Scientist: The target is the toxin CcdB: MEQYCAYENTGSGKKVFPYLINLQHPVANVLKHILVAPVIEQNQLPDTQPPTKICPVITIAGQTYIVMTHMMAGLPQKELGKRVADLTADRAALRDAIAFLINGY

The starting minibinder is: MDKKRLEEVEKEYDKRLSISTKVFRKIMRQLDNGDSFEELMKTIKKYMEKFEDFKPVLKEYEELVEQ

Predicted complex (target, then binder):
Amino acid sequence: MEQYCAYENTGSGKKVFPYLINLQHPVANVLKHILVAPVIEQNQLPDTQPPTKICPVITIAGQTYIVMTHMMAGLPQKELGKRVADLTADRAALRDAIAFLINGY
Amino acid sequence: MDKKRLEEVEKEYDKRLSISTKVFRKIMRQLDNGDSFEELMKTIKKYMEKFEDFKPVLKEYEELVEQ
């Protein structure tokens, strides 16, 4: 599993959260669980949207998604499906969102 | 790099990953099942509590692996 890549959600909640982004540092890849954040289509969110600094906007296959960074959690690596996107270009926004969530600024 | 500290923090990080997995899966199943708002909010509150415990572990682990 590559860091800052999006993978199919093969489990529960995939109708709302179809993809999961691997946020885990590669040093921890020996662990059975990886740290992921779910994404949701922008058009599925209610009128009140989360702050873009915490929840960055990304594009997967021409569609706009919101990264729900505040819902990051561990998942067994075997529960992730195929890689669907390389989000390395979004690394700075993703790292900033994590840092803001942890530190509050 | 303090290898002993890294191993200790990594163990706690792995533990917190496992705890977060349980709550995350429950939220996802409740979404699929259409569970009541009251039950969903109860699970979200539990998630927020577990995530607050995870933050300092995640912060320290990331600092150690970046050295």

Colleague: Every structure and binding outcome here comes from prediction, not measurement.

Scientist: The first round is E10Q+L58G. Binder Glu10 rests on target Leu31, and binder Leu58 on target Leu35, Met72 and Ile102. What happens?

Colleague: Computed binding drops sharply, and no reliable pose emerges. Glycine probably empties a hydrophobic contact and weakens the second helix, though the two effects aren't separated.

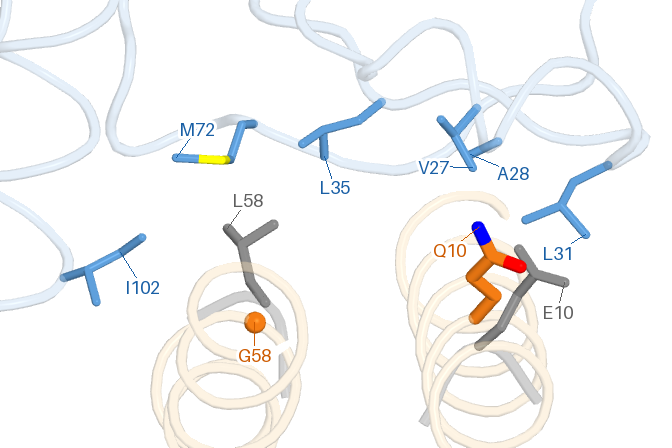
E10Q+L58G is overlaid on the earlier pose, with old side chains gray, new ones orange, and target residues, including Leu31 and Ile102, blue. Throughout, dashed lines are the polar contacts of just the one model drawn; the text goes by what most predictions agree on, which may be fewer bonds.

Scientist: And T21N+D32N+Y47L? Thr21, Asp32 and Tyr47 hydrogen-bond to the target backbone at Gly74, Gly13 and His70 through Met72, respectively.

Colleague: Predicted binding is greatly reduced, with no dependable pose. Leucine's side chain cannot make tyrosine's hydrogen bonds, which may contribute.

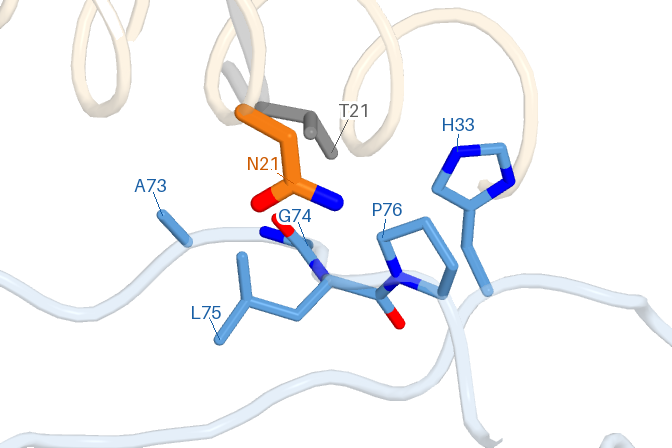
T21N is overlaid on the earlier pose near target His33 and Gly74.

Scientist: M28I+Y47I replaces that tyrosine along with Met28, which lies against target Ser12, Gly13, Phe17 and Pro38.

Colleague: This variant is far less likely to bind, by the model, and cannot be placed confidently. Branched isoleucine may lack both methionine's flexible reach and tyrosine's polar grip.

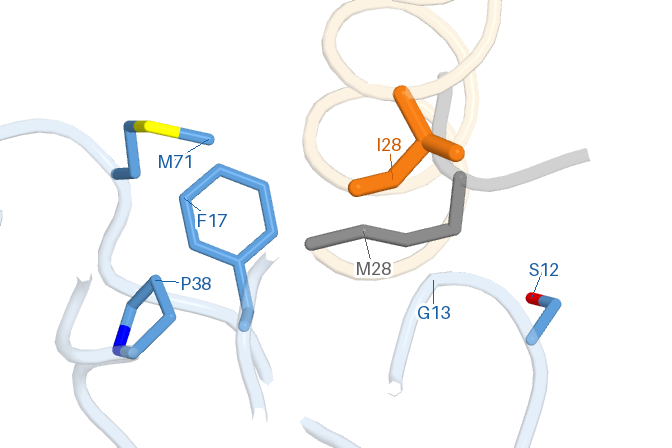
M28I is shown beside target Gly13, Phe17 and Pro38.

Scientist: What about K46E+E62Y, in the second helix? Lys46 has no stable target contact, and Glu62 grazes target Ile98.

Colleague: Computed binding goes up, making this the best design so far. Tyr62 hydrogen-bonds to the backbone of target Leu23, while Glu46 stays off the interface. Binder Ser18 and Lys55 also engage target His33 and Ile102, respectively. The ring plausibly suits this largely nonpolar patch, but neither substitution is tested alone.

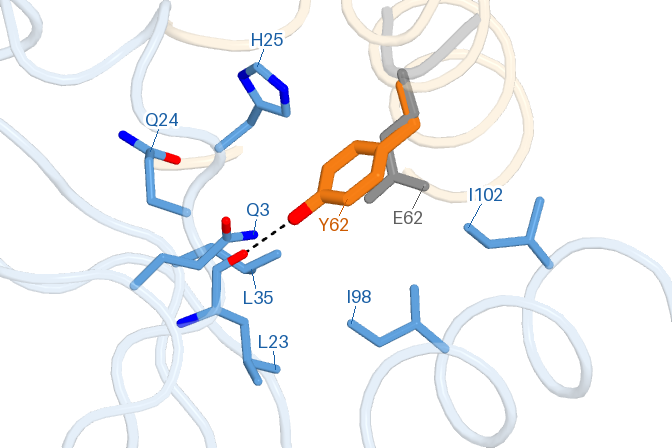
E62Y is shown with target Leu23, Ile98 and Ile102.

Scientist: On that design, D14E+R29P+F51M? Asp14 touches target Leu31, Arg29 brushes target Ser12, and Phe51 sits on target Met72.

Colleague: Predicted binding is reduced. All three keep their partners, but binder Thr21 loses its packing against target His33 and Gly74. Proline may distort the first helix.

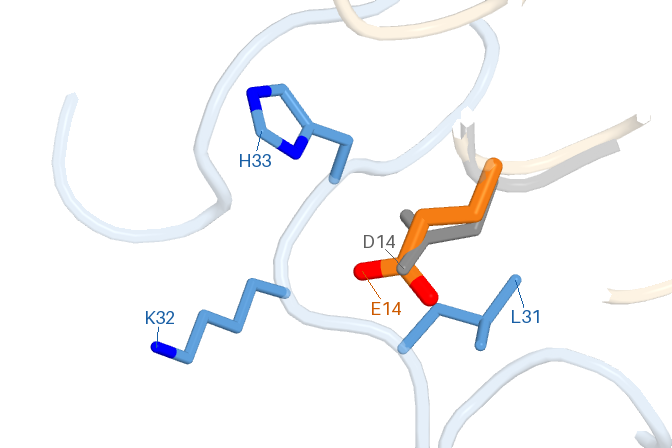
D14E appears beside target Leu31 and His33.

Scientist: Next is R25Y+F54I+K55R. Arg25 touches target Pro76 and forms a salt bridge with target Glu79. Phe54 grazes target Leu35, and Lys55 meets target Ile102.

Colleague: The set is predicted to destabilize the complex severely, leaving no trustworthy pose. Tyrosine lacks the charge for that salt bridge, one possible cause.

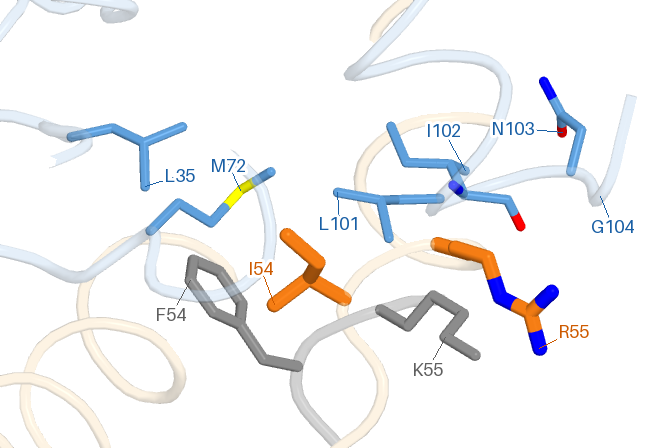
F54I+K55R is overlaid on the earlier pose near target Leu35 and Ile102.

Scientist: And K55R+E66Q, where Lys55 contacts target Ile102 and Glu66 contacts target His25?

Colleague: Predicted binding is essentially unchanged, so neither is kept. Arg55 retains its contact and adds a hydrogen bond to the backbone of target Leu101, while Gln66 disengages. Gain and loss may cancel.

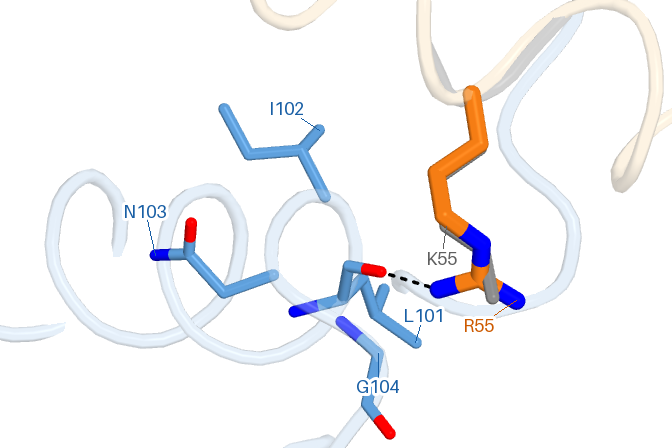
K55R is drawn with target Leu101 and Ile102.

Scientist: How does Y13A+D32N+F51D fare? Tyr13 hydrogen-bonds to target Gln24 and leans on target Leu31. Asp32 engages target Ser12 and Gly13, and Phe51 covers target Met72.

Colleague: Computed binding falls steeply, and the pose is uncertain. Removing two rings and putting a charge against methionine probably costs hydrophobic packing.

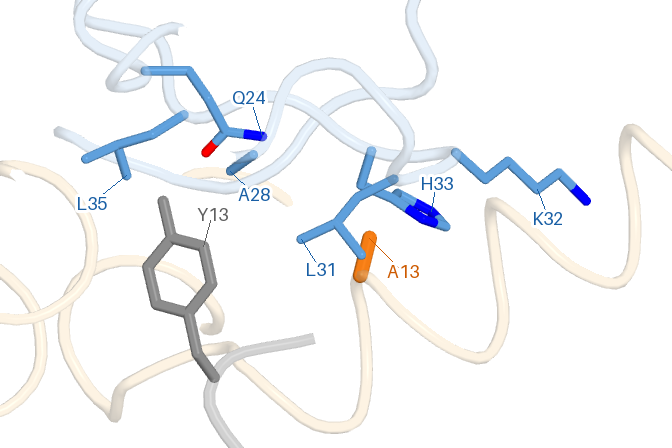
Y13A is overlaid on the earlier pose near target Gln24 and Leu31.

Scientist: R25M+F54M+E66R changes the residues that pair with target Glu79, brush target Leu35 and touch target His25.

Colleague: It is predicted to impair binding badly, again without a reliable pose. Both rounds that remove Arg25 suggest its charge matters, although both also replace Phe54.

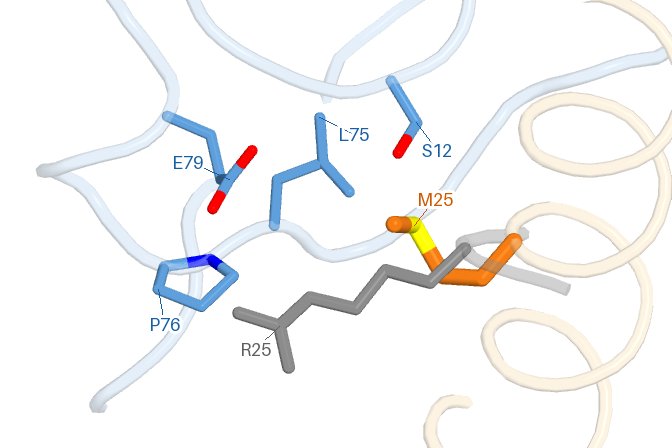
R25M is shown near target Pro76 and Glu79.

Scientist: What of R29T+F54Y+Y61W? Arg29 and Phe54 only skim target Ser12 and Leu35, respectively, while Tyr61 rests on target Ala28.

Colleague: Predicted binding is much reduced. Thr29 remains marginal, Tyr54 has no lasting contact, and Trp61 spans target Val27 and Ala28. The added hydroxyl or bulkier ring may fit poorly, but the contacts don't settle it.

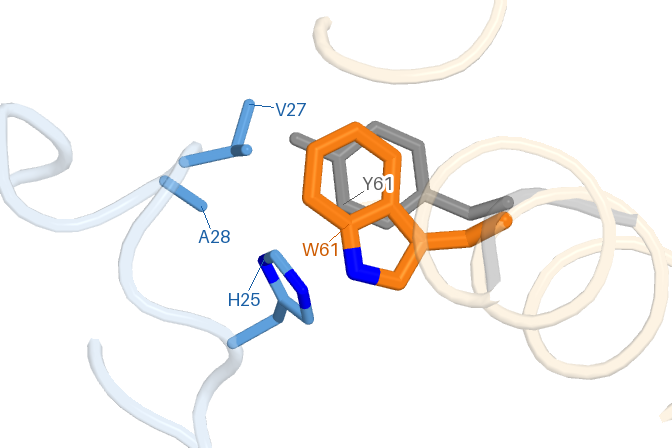
Y61W appears with target His25, Val27 and Ala28.

Scientist: Then E10L+D14E+Y47H. Both acidic residues touch target Leu31. Tyr47 lies against target His70 and Met71 and hydrogen-bonds to the target backbone at His70 and Met72.

Colleague: Predicted binding is improved, and this becomes the best design so far. Leu10 meets target Ala28, and Glu14 stays on target Leu31. His47 contacts target Met71 and Ala73 and keeps the Met72 hydrogen bond. Histidine may preserve tyrosine's role as a polar ring while leucine adds nonpolar contact, though their shares are unknown.

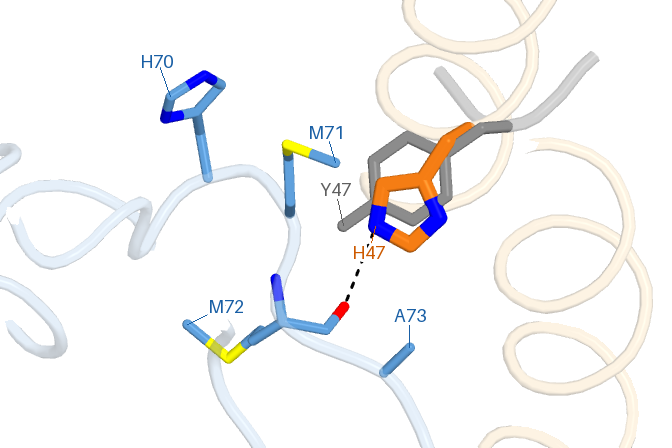
Y47H is shown against target His70 through Ala73.

Scientist: From there, L17F+F51L? Leu17 nestles among target His33, Leu35 and Gly74, and Phe51 touches target Met72.

Colleague: Computed binding goes down sharply. Phe17 adds target Ile34 and Leu51 adds target Leu101, but binder Thr21, Arg25 and His47 each lose a packing contact. The larger residue at 17 may push its neighbors away from the target.

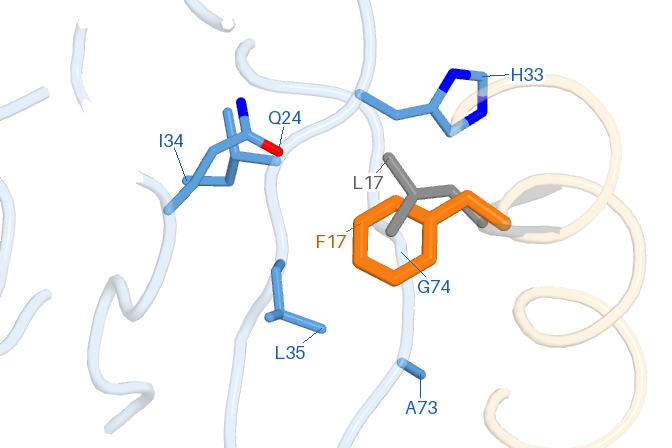
L17F is drawn among target His33, Ile34, Leu35 and Gly74.

Scientist: And F51L+V65I? Phe51 is on target Met72, while Val65 contacts target His25 and Val27.

Colleague: Predicted binding holds about level, and neither is adopted. Leu51 touches target His70, Met72 and Leu101, while Ile65 keeps only target His25. Leucine seems tolerable at 51, pointing to L17F as the previous round's likelier problem.

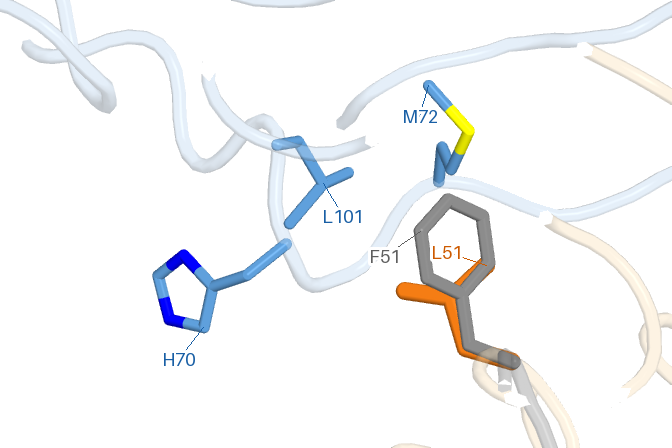
F51L appears with target His70, Met72 and Leu101.

Scientist: What does E14Y+R29T do? Glu14 rests on target Leu31, and Arg29 hardly reaches target Ser12.

Colleague: Computed binding stays about the same, so the best design so far stands. Tyr14 adds target His33, which binder Thr21 loses, perhaps an even trade. Thr29 remains peripheral, suggesting it was not the main trouble in R29T+F54Y+Y61W.

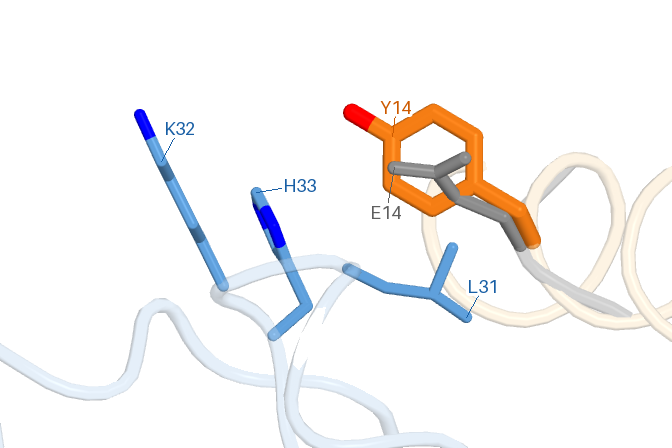
E14Y is shown beside target Leu31 and His33.

Scientist: Consider E14D+F51W+F54Y. Glu14 contacts target Leu31, Phe51 target Met72, and Phe54, faintly, target Leu35.

Colleague: The model makes binding much less likely. Asp14 adds a hydrogen bond to target His33 and Trp51 keeps its partner, but Tyr54 disengages, and binder Tyr62 and Glu66 lose target Arg95. F54Y recurs in large losses, which makes it suspect, though tryptophan's bulk could also matter.

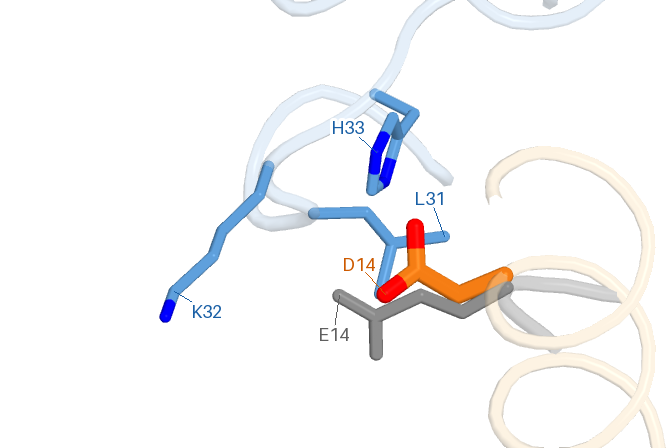
E14D is drawn near target Leu31, Lys32 and His33.

Scientist: How about H47Q+L58M+K59W? His47 engages target Met71, Met72 and Ala73, while Leu58 and Lys59 both touch target Ile102.

Colleague: The trio is predicted to destabilize the complex greatly. Met58 adds target Leu35 and Met72, and Trp59 adds target Asn103, but Gln47 scarcely reaches the surface. Losing the hydrogen bond to target Met72 may outweigh the extra packing.

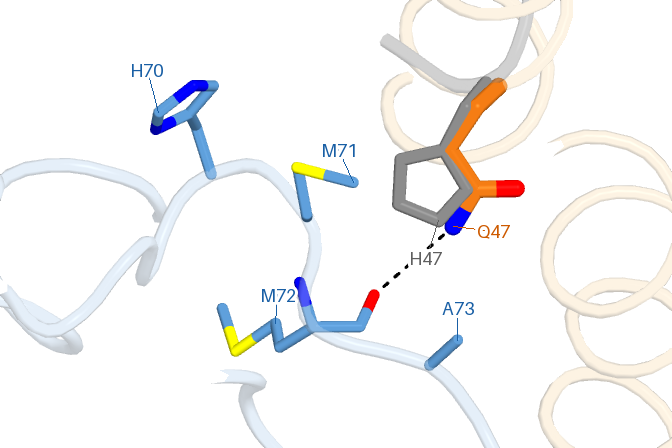
H47Q appears against target His70 through Ala73.

Scientist: And R29E+L31F+F54V? The binder's own Leu31 contacts target Gly13, Val16 and Phe17. Arg29 skims target Ser12, and Phe54 target Leu35.

Colleague: Computed binding plunges. Glu29 stays marginal, Phe31 loses target Gly13, and Val54 has no stable partner. An oversized ring at 31 or a cavity at 54 could be responsible.

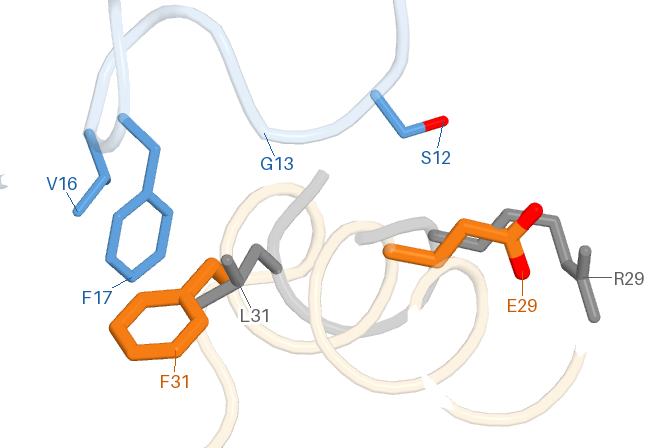
R29E+L31F is shown with target Ser12, Gly13, Val16 and Phe17.

Scientist: What about S20A+I44M+Y61L? Ser20 touches target Ala73 and Tyr61 target Ala28, and they hydrogen-bond to the target backbone at Gly74 and His25, respectively. Ile44 has no regular contact.

Colleague: These substitutions are predicted to improve binding and are kept. Met44 reaches target Met71, and Leu61 meets target Val27. Ala20 loses contact and binder Tyr13 lets go of target Gln24, but binder Leu17 and Thr21 now touch target Ala73. Better nonpolar fit may repay the lost hydrogen bonds, though no single substitution can be credited.

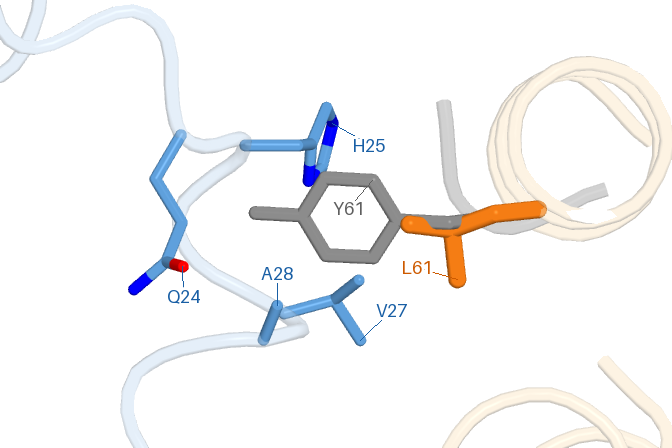
Y61L is drawn beside target His25, Val27 and Ala28.

Scientist: Which design is best overall?

Colleague: That one, carrying E10L+D14E+S20A+I44M+K46E+Y47H+Y61L+E62Y. Its modelled interface is confident, and its predicted binding is far better than at the start.

Its sequence is: MDKKRLEEVLKEYEKRLSIATKVFRKIMRQLDNGDSFEELMKTMKEHMEKFEDFKPVLKELYELVEQ

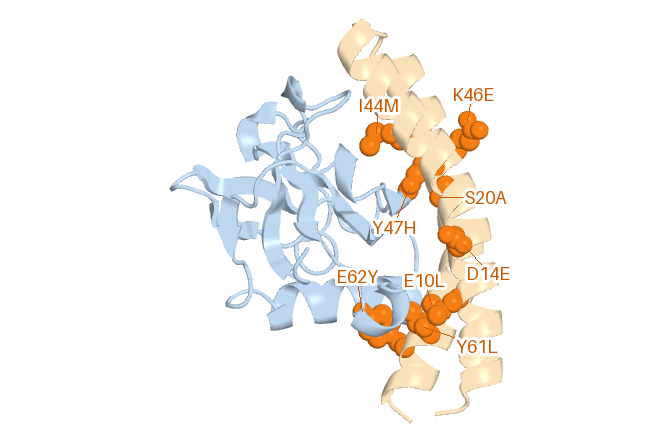
The final complex shows the target in pale blue and the binder in pale orange, with side chains changed from the start as orange spheres.

Scientist: So what does this target want from a binder?

Colleague: The predictions favor closely fitted hydrophobic side chains with a few polar anchors. On the first helix, that means a moderately sized Leu17 against target Leu35 and Ala73, aromatic Phe24 on target Pro38 and Leu75, and Met28 and Leu31 against target Phe17. Binder Arg25 supplies a positive charge for target Glu79, while Thr21 and Asp32 hydrogen-bond to the target backbone.

On the second helix, they favor a hydrogen-bonding ring at 47 for the backbone of target Met72, and nonpolar side chains at 44, 51, 58 and 61 for target Met71, Met72, Ile102 and Val27. Binder Tyr62 covers target His25, Ile98 and Ile102.

They disfavor extra bulk at binder position 17, proline at 29, aliphatic residues or glutamine at 47, aspartate at 51, glycine at 58, and replacing Arg25 or Phe54. Each of those warnings is an inference, because the substitutions always come in groups.